Interviewer: What chemical problem does this site pose?

Designer: The target, a response regulatory domain-containing protein from an unclassified Bacteriovorax, presents a mixed surface of helices and loops. A binder has to cover a few greasy side chains while accommodating the polar and charged groups around them, many of them lysines. All structures and binding effects here are computed, so they may be mistaken.

Interviewer: The target sequence is: MASKIVLVDDDDKIAELSGQSLISKGYDVTIFTEPALAIEFILTHSDVDIIITDNIMPGINGQELIEKCYEERPDLKFILATGDDSSGIEISQYNNSVVIVPKPFKRKDLIDAIEAFK

The starting design, a 67-residue minibinder, is: NSKEVEEAYRKLEYYKKKLQKLLAKRDDPLARALISAIESVKSPEQAVTIVERMEEDAEEFIRELEQ

Here is the predicted structure of the unmutated complex.
Amino acid sequence: MASKIVLVDDDDKIAELSGQSLISKGYDVTIFTEPALAIEFILTHSDVDIIITDNIMPGINGQELIEKCYEERPDLKFILATGDDSSGIEISQYNNSVVIVPKPFKRKDLIDAIEAFK
Amino acid sequence: NSKEVEEAYRKLEYYKKKLQKLLAKRDDPLARALISAIESVKSPEQAVTIVERMEEDAEEFIRELEQ
């Protein structure tokens, strides 16, 4: 069964590039540049399995997005893309549902993280 | 470093030209996204980041085009 992925990044060109790269490899990806809209979609579409989110975003950041979604859907899996070395990011409360992918990363790094959830 | 930045800009120009050739033959959403990302570069940091994120896809397309 193909995983339904939501990709969230406030940089519209990076979001489109990343999303289309994964789509070209056969993944089912829906792209958002607004975290609030992504959260609404995730929580109203039970077929969403995996969330890829940038960490630093205006308004709602990636950690806040994960917190809000996990609270309602603890079955979700998250890939948190971050530019810092992830020091100070607390993910132990999510029961291994969150994987951190440090920037800079390549398409292979995202695919590896996606496949690790399977 | 300035060498990495120079190489990044060189790669972006090369990839854009090749991807434009591909789009002239067939429409492809990924190729459009790659070109759009290249055209959006405003800084040396962005150039390096964009190359890192797009290089695998661009090289795959170029290999296909030259086959």
């Amino acid at each position: 069964m193909a995983s339904k992925i939501v990709l969230v990044d406030d940089d519209d060109k990076i979001a489109e590039l990343s999303g289309q790269s994964l789509i070209s490899k056969g993944y089912d990806v829906t792209i958002f540049t607004e975290p609030a809209l992504a959260i609404e979609f995730i929580l109203t579409h039970s077929d969403v399995d995996i969330i890829i989110t940038d960490n630093i975003m205006p308004g709602i950041n990636g950690q806040e997005l994960i917190e809000k979604c996990y609270e309602e859907r603890p079955d979700l899996k998250f890939i948190l893309a971050t530019g810092d070395d992830s020091s100070g990011i607390e993910i132990s409360q999510y029961n291994n549902s969150v994987v951190i992918v440090p920037k800079p990363f390549k398409r292979k790094d995202l695919i590896d993280a996606i496949e690790a959830f399977k | 470093n300035s060498k990495e930045v120079e190489e990044a800009y060189r790669k972006l120009e090369y990839y854009k030209k090749k991807l434009q050739k591909l789009l002239a033959k067939r429409d492809d959403p990924l190729a459009r996204a790659l070109i759009s990302a290249i055209e959006s570069v405003k800084s040396p940091e962005q150039a390096v980041t964009i190359v890192e994120r797009m290089e695998e896809d661009a090289e795959e397309f170029i290999r296909e085009l030259e086959q």

How do they meet?

Designer: The binder's second helix lies along target residues K13, E16, L17, Q20 and S21. Its third helix reaches target I14, S18, S21, K25 and the stretch from P104 to K108.

Interviewer: What happens with E to L at position 56 of the binder?

Designer: The mutant ranks worse. E56, in the third helix, hydrogen-bonds to the backbone of target R107 and K108 and forms a salt bridge with R107. Leucine can do neither and rests against target K106, while binder D57 loses its hydrogen bond to target S21. The starting design remains the working design.

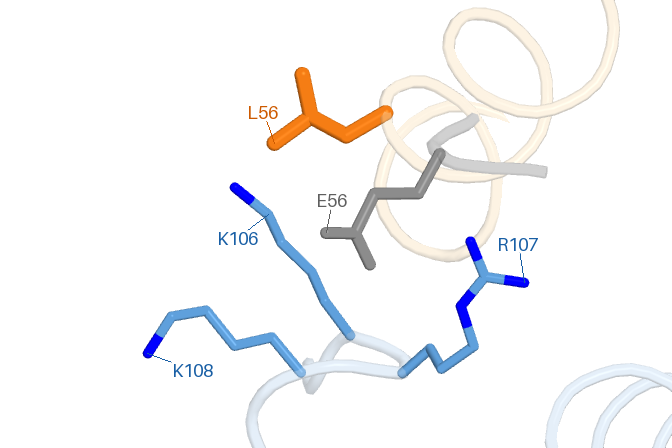
E to L at position 56 near target K106, R107 and K108, with the old side chain gray, the new one orange and target residues blue. In every panel, a dashed line is a polar contact in that particular model; the text follows the consensus of the predictions, so the two can differ.

Interviewer: And L to F at position 30 with M to L at position 54?

Designer: Predicted affinity is much lower. In the second helix, F30 adds target L17 and S24 to leucine's contacts with Q20 and S21, while L54 gives up methionine's faint touch on L17. Binder E56 also loses its R107 salt bridge and its bond to the K108 backbone. Either replacement could be responsible.

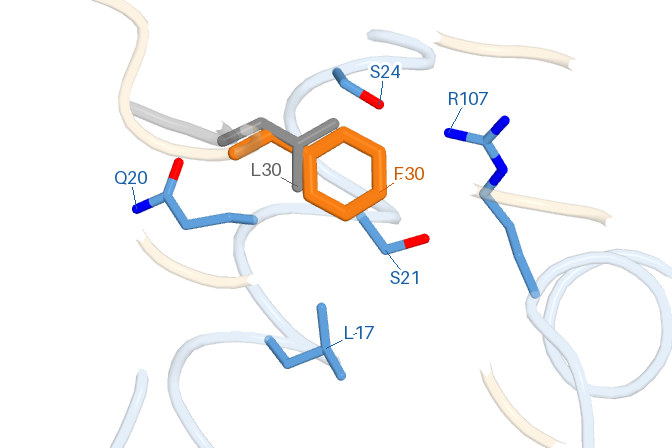
L to F at position 30, with target L17, Q20, S21, S24 and R107.

Interviewer: How about A to N at position 33 with E to I at position 56?

Designer: The modelled interface deteriorates sharply, and the binder cannot be placed reliably. A33 sits against target E16 and Q20, where asparagine may be too large, and isoleucine cannot make glutamate's hydrogen bonds. Both explanations are guesses.

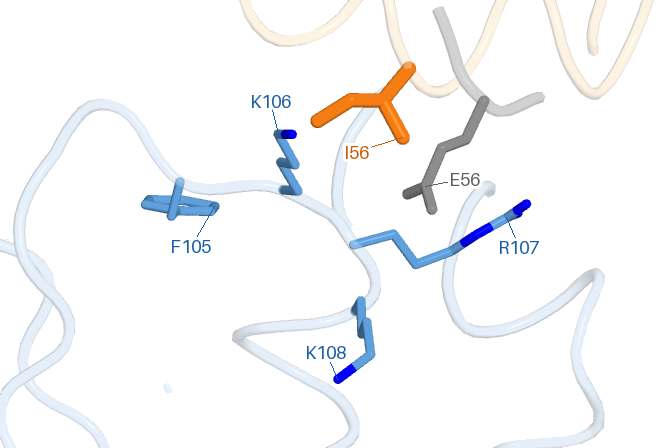
E to I at position 56, with target F105 through K108.

Interviewer: What about E to R at position 45 and E to A at position 52?

Designer: This mutant ranks far better and becomes the working design. Neither residue at position 45 holds a contact with the target. E52 lay against target P104, whereas alanine just grazes P104 through R107, and binder E56 loses its R107 salt bridge. The contacts don't explain the gain. A smaller side chain may let the third helix settle beside the loop, but neither replacement is tested alone.

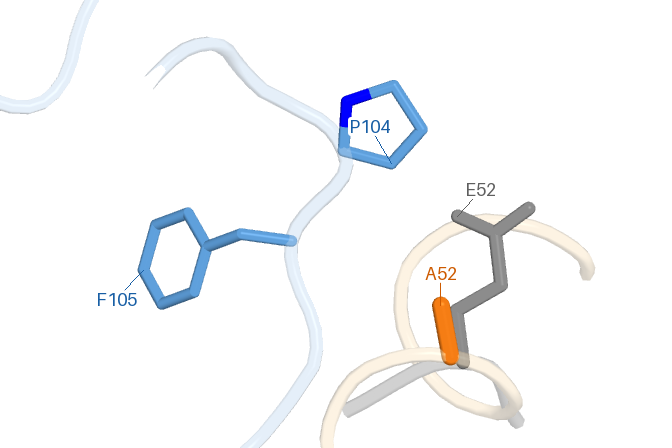
E to A at position 52, with target P104 and F105.

Interviewer: From there, L to D at position 30 with E to K at position 56?

Designer: The pair is predicted to weaken binding greatly, leaving no trustworthy pose. Aspartate puts a charge where leucine covered target Q20 and S21. Lysine brings a positive charge to the spot where glutamate accepted backbone hydrogen bonds from target R107 and K108. Either could plausibly disrupt the fit.

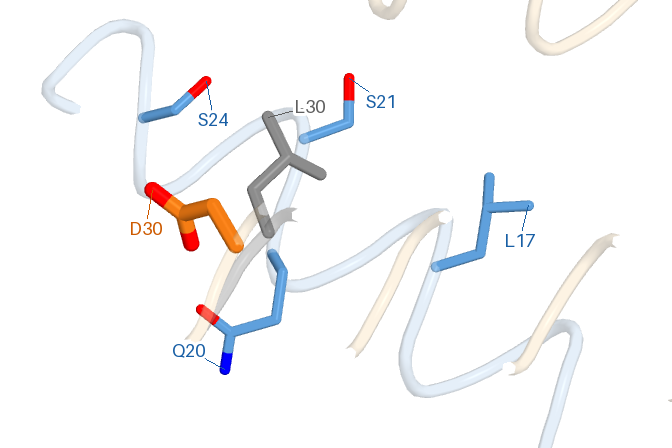
L to D at position 30, overlaid on the earlier design's pose, with target L17, Q20, S21 and S24.

Interviewer: What comes of R to F at position 53 with E to D at position 56?

Designer: The modelled interaction gets weaker. R53, in the third helix, lies against target L17 and F105 and hydrogen-bonds to S18. Phenylalanine loses that bond, though it touches more of the target, as far as L110, and its backbone bonds to that of F105. D56 keeps no lasting target contact, perhaps because it is one carbon shorter than glutamate.

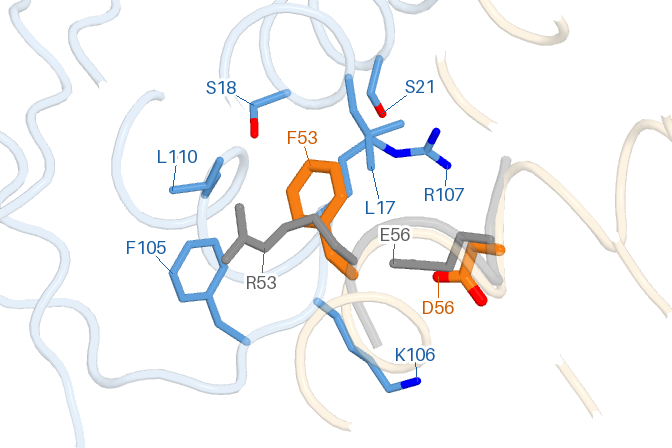
R to F at position 53 and E to D at position 56, with target L17, S18, S21, F105 through R107, and L110.

Interviewer: And R to F at position 53 alone?

Designer: It ranks far worse than the working design. The ring makes similar broad contacts, but binder E56 loses its bonds to the target's R107 and K108 backbone and forms a salt bridge with R107 instead. The ring may displace its neighbor from that anchor. The penalty was milder alongside D56, so these two positions seem to influence each other.

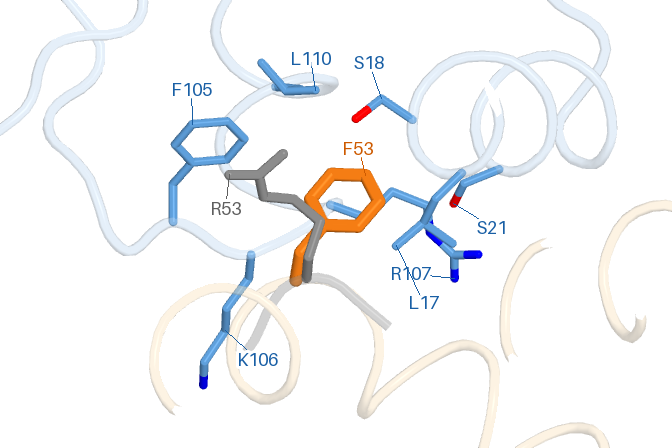
R to F at position 53, with target L17, S18, S21, F105 through R107, and L110.

Interviewer: What about L to S at position 30 with D to N at position 57?

Designer: Predicted affinity falls steeply, and the pose is uncertain. D57, in the third helix, hydrogen-bonds to target S21 and pairs with R107. Asparagine has a similar shape but no charge for the salt bridge, while serine removes most of leucine's nonpolar surface. Their effects can't be separated.

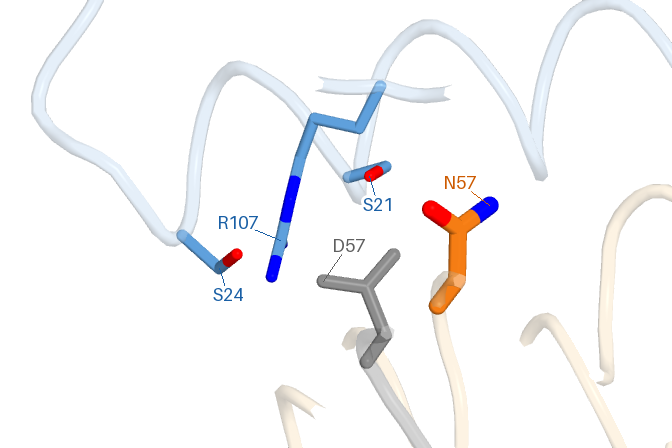
D to N at position 57, with target S21, S24 and R107.

Interviewer: How does E to L at position 56 fare in the current working design?

Designer: The modelled interface deteriorates markedly. Leucine again trades the backbone bonds to target R107 and K108 for contact with K106. Binder D57 loses its bond to target S21, and binder A37 leaves target L17. Since E56 had no salt bridge to lose this time, the backbone bonds look like its main contribution.

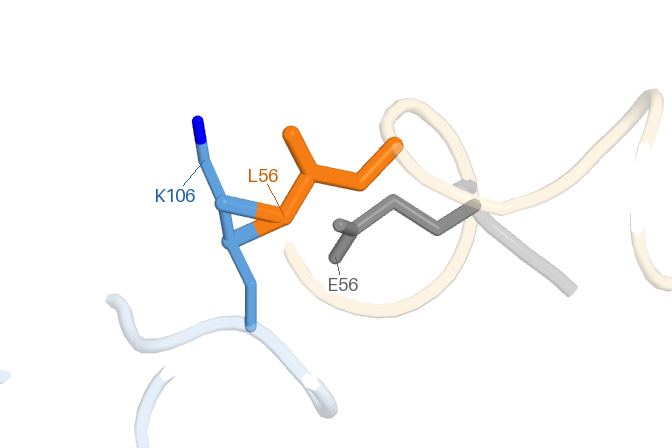
E to L at position 56 beside target K106, with the old binder overlaid on the new pose.

Interviewer: And L to F at position 30 with D to N at position 57?

Designer: This mutant ranks far worse, with no dependable placement. It enlarges the side chain facing target Q20 and S21 and removes the charge that paired with R107. Each replacement has appeared in another poorly ranked pair, so neither can be singled out.

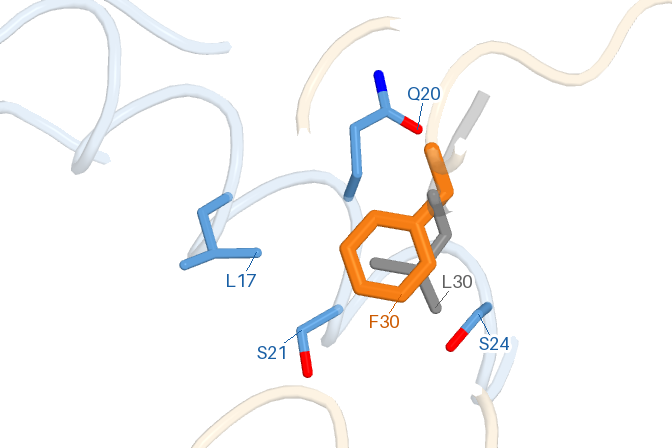
L to F at position 30, with target L17, Q20, S21 and S24.

Interviewer: What does D to Y at position 57 do?

Designer: It is predicted to weaken binding severely, and no convincing pose emerges. Here position 57 changes alone. A bulky, neutral ring probably cannot substitute for a compact carboxylate linking target S21 and R107.

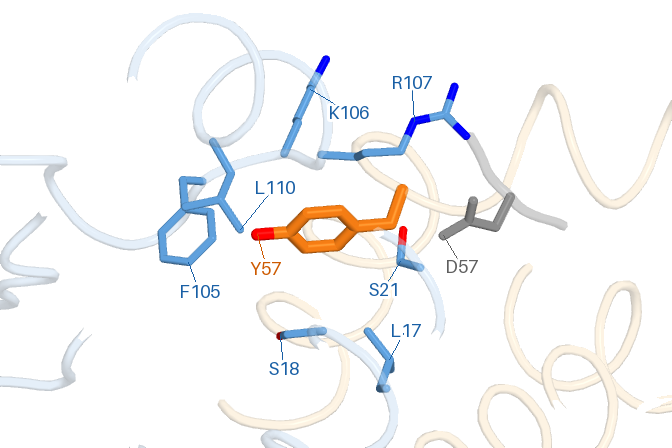
D to Y at position 57, overlaid on the earlier design's pose, with target L17, S18, S21, F105 through R107, and L110.

Interviewer: How about L to Y at position 30 with D to H at position 57?

Designer: The modelled interaction gets much weaker, and the binder's position is again unresolved. Histidine lacks aspartate's negative charge for target R107, and tyrosine may crowd target Q20 and S21. Both could contribute.

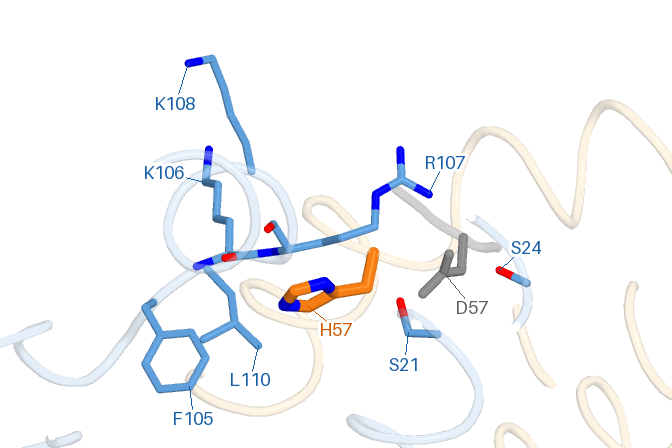
D to H at position 57, overlaid on the earlier design's pose, with target S21, S24, F105 through K108, and L110.

Interviewer: What about R to Y at position 53?

Designer: Predicted affinity is about unchanged, so the working design keeps arginine. Tyrosine gives up target L17 and S18 and lies against I14, P104 and F105. Losing the S18 bond therefore seems insufficient to explain phenylalanine's penalty. Tyrosine sits differently and leaves binder E56's backbone bonds intact, which may be why it is tolerated.

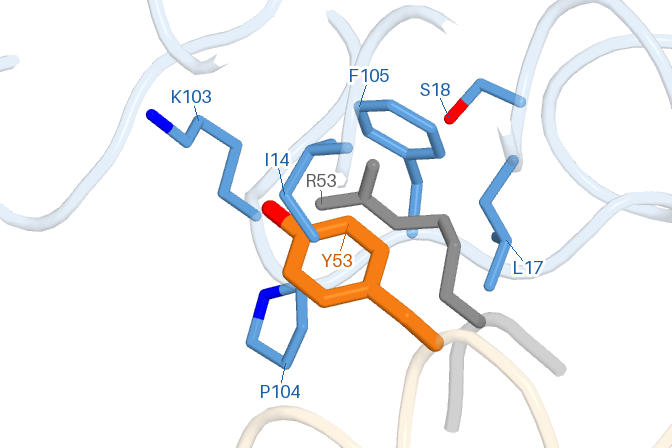
R to Y at position 53, with target I14, L17, S18 and K103 through F105.

Interviewer: And S to E at position 40 with A to L at position 52?

Designer: The mutant ranks about the same and is not carried forward. E40 touches target K13 as serine did, without a salt bridge, and L52 rests on target P104. Binder E55 gains a salt bridge to target K106, and binder M54 gains contact with target L17 as A37 loses it. Position 52 apparently accepts a larger residue, which argues against small size alone explaining the earlier gain.

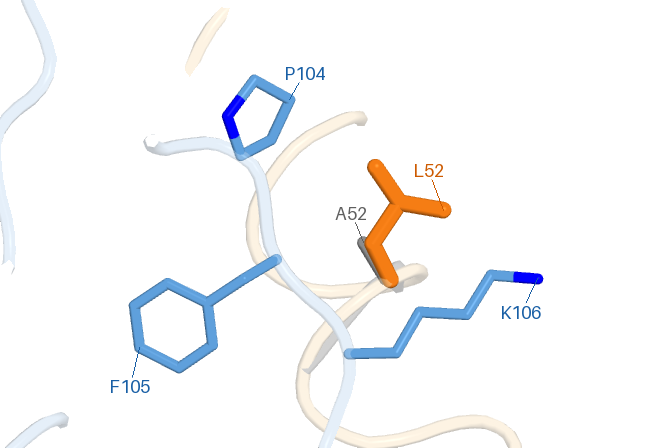
A to L at position 52, with target P104, F105 and K106.

Interviewer: What happens with S to E at position 36?

Designer: The modelled interface is essentially no better or worse, and serine stays. A hydrogen bond from the second helix to target K13 becomes a salt bridge. The cost of stripping water from the charges may cancel their attraction.

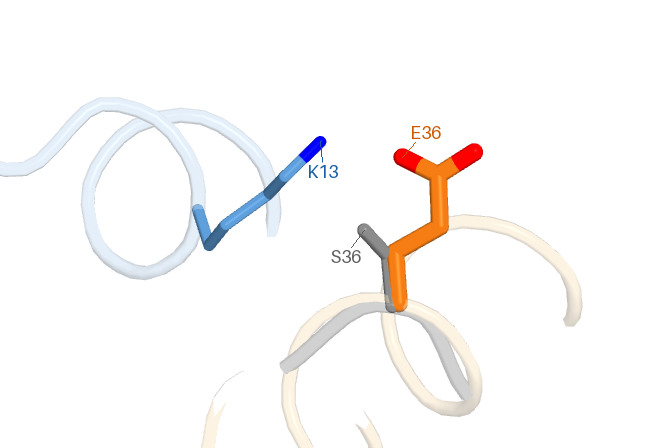
S to E at position 36, with target K13.

Interviewer: How about E to M at position 56 with D to E at position 57?

Designer: Predicted affinity is far lower. Methionine, like leucine, touches target K106 and forfeits the backbone bonds. E57 keeps the bond to target S21 and reaches the R107 backbone, but lacks aspartate's salt bridge. Retaining an acid at 57 doesn't rescue this pair.

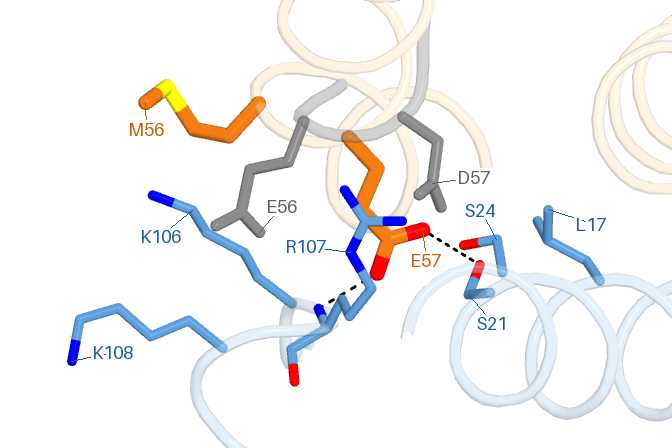
E to M at position 56 and D to E at position 57, with target L17, S21, S24 and K106 through K108.

Interviewer: And T to H at position 49?

Designer: The modelled interaction gets stronger, and this becomes the working design. Threonine, in the third helix, had no stable target contact, whereas histidine lies against target K103 and P104. Binder R53 gains a backbone-to-backbone hydrogen bond with target F105, and binder S36 still touches target K13 but loses its hydrogen bond. The ring probably helps by extending the interface along the loop without disturbing E56 or D57.

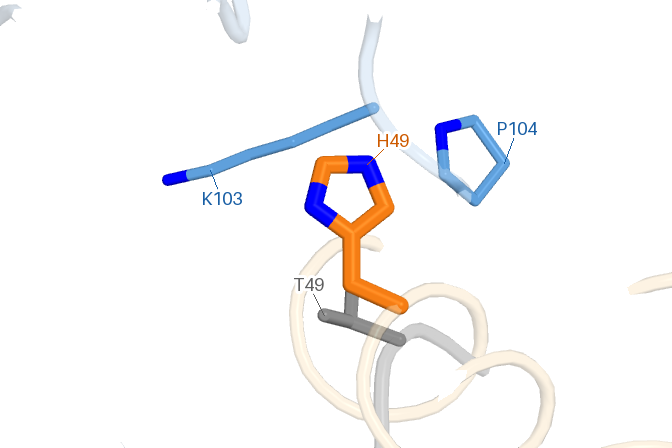
T to H at position 49, with target K103 and P104.

Interviewer: Which design is best overall?

Designer: That one, which ranks far better than the start and has a confidently predicted interface. It carries E to R at position 45, T to H at position 49 and E to A at position 52.

Its sequence is: NSKEVEEAYRKLEYYKKKLQKLLAKRDDPLARALISAIESVKSPRQAVHIVARMEEDAEEFIRELEQ

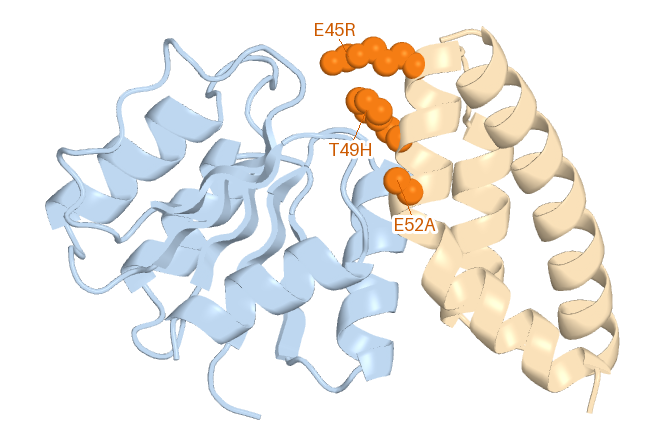
The final complex, with the target pale blue, the binder pale orange and side chains that differ from the start as orange spheres.

Interviewer: What does this target want from a binder?

Designer: The predictions favor an acidic patch on the third helix: glutamate at 56 for the target's R107 and K108 backbone, and aspartate at 57 for S21 and R107. Binder E60 adds salt bridges to K25 and R107, though it is never varied. Histidine at 49 suits the target loop, and R45 with A52 is favored as a pair. Position 53 takes arginine or tyrosine against target F105.

On the second helix, binder L30, A33, L34 and A37 cover target E16, L17, Q20 and S21. Keeping L30 and A33 is prudent, although they change only in pairs. Glutamates facing target K13 bring no evident predicted benefit. The predictions argue against phenylalanine at 53, hydrophobic residues at 56 and a bulky neutral ring at 57, and they do not reward extra contact that costs the polar anchors.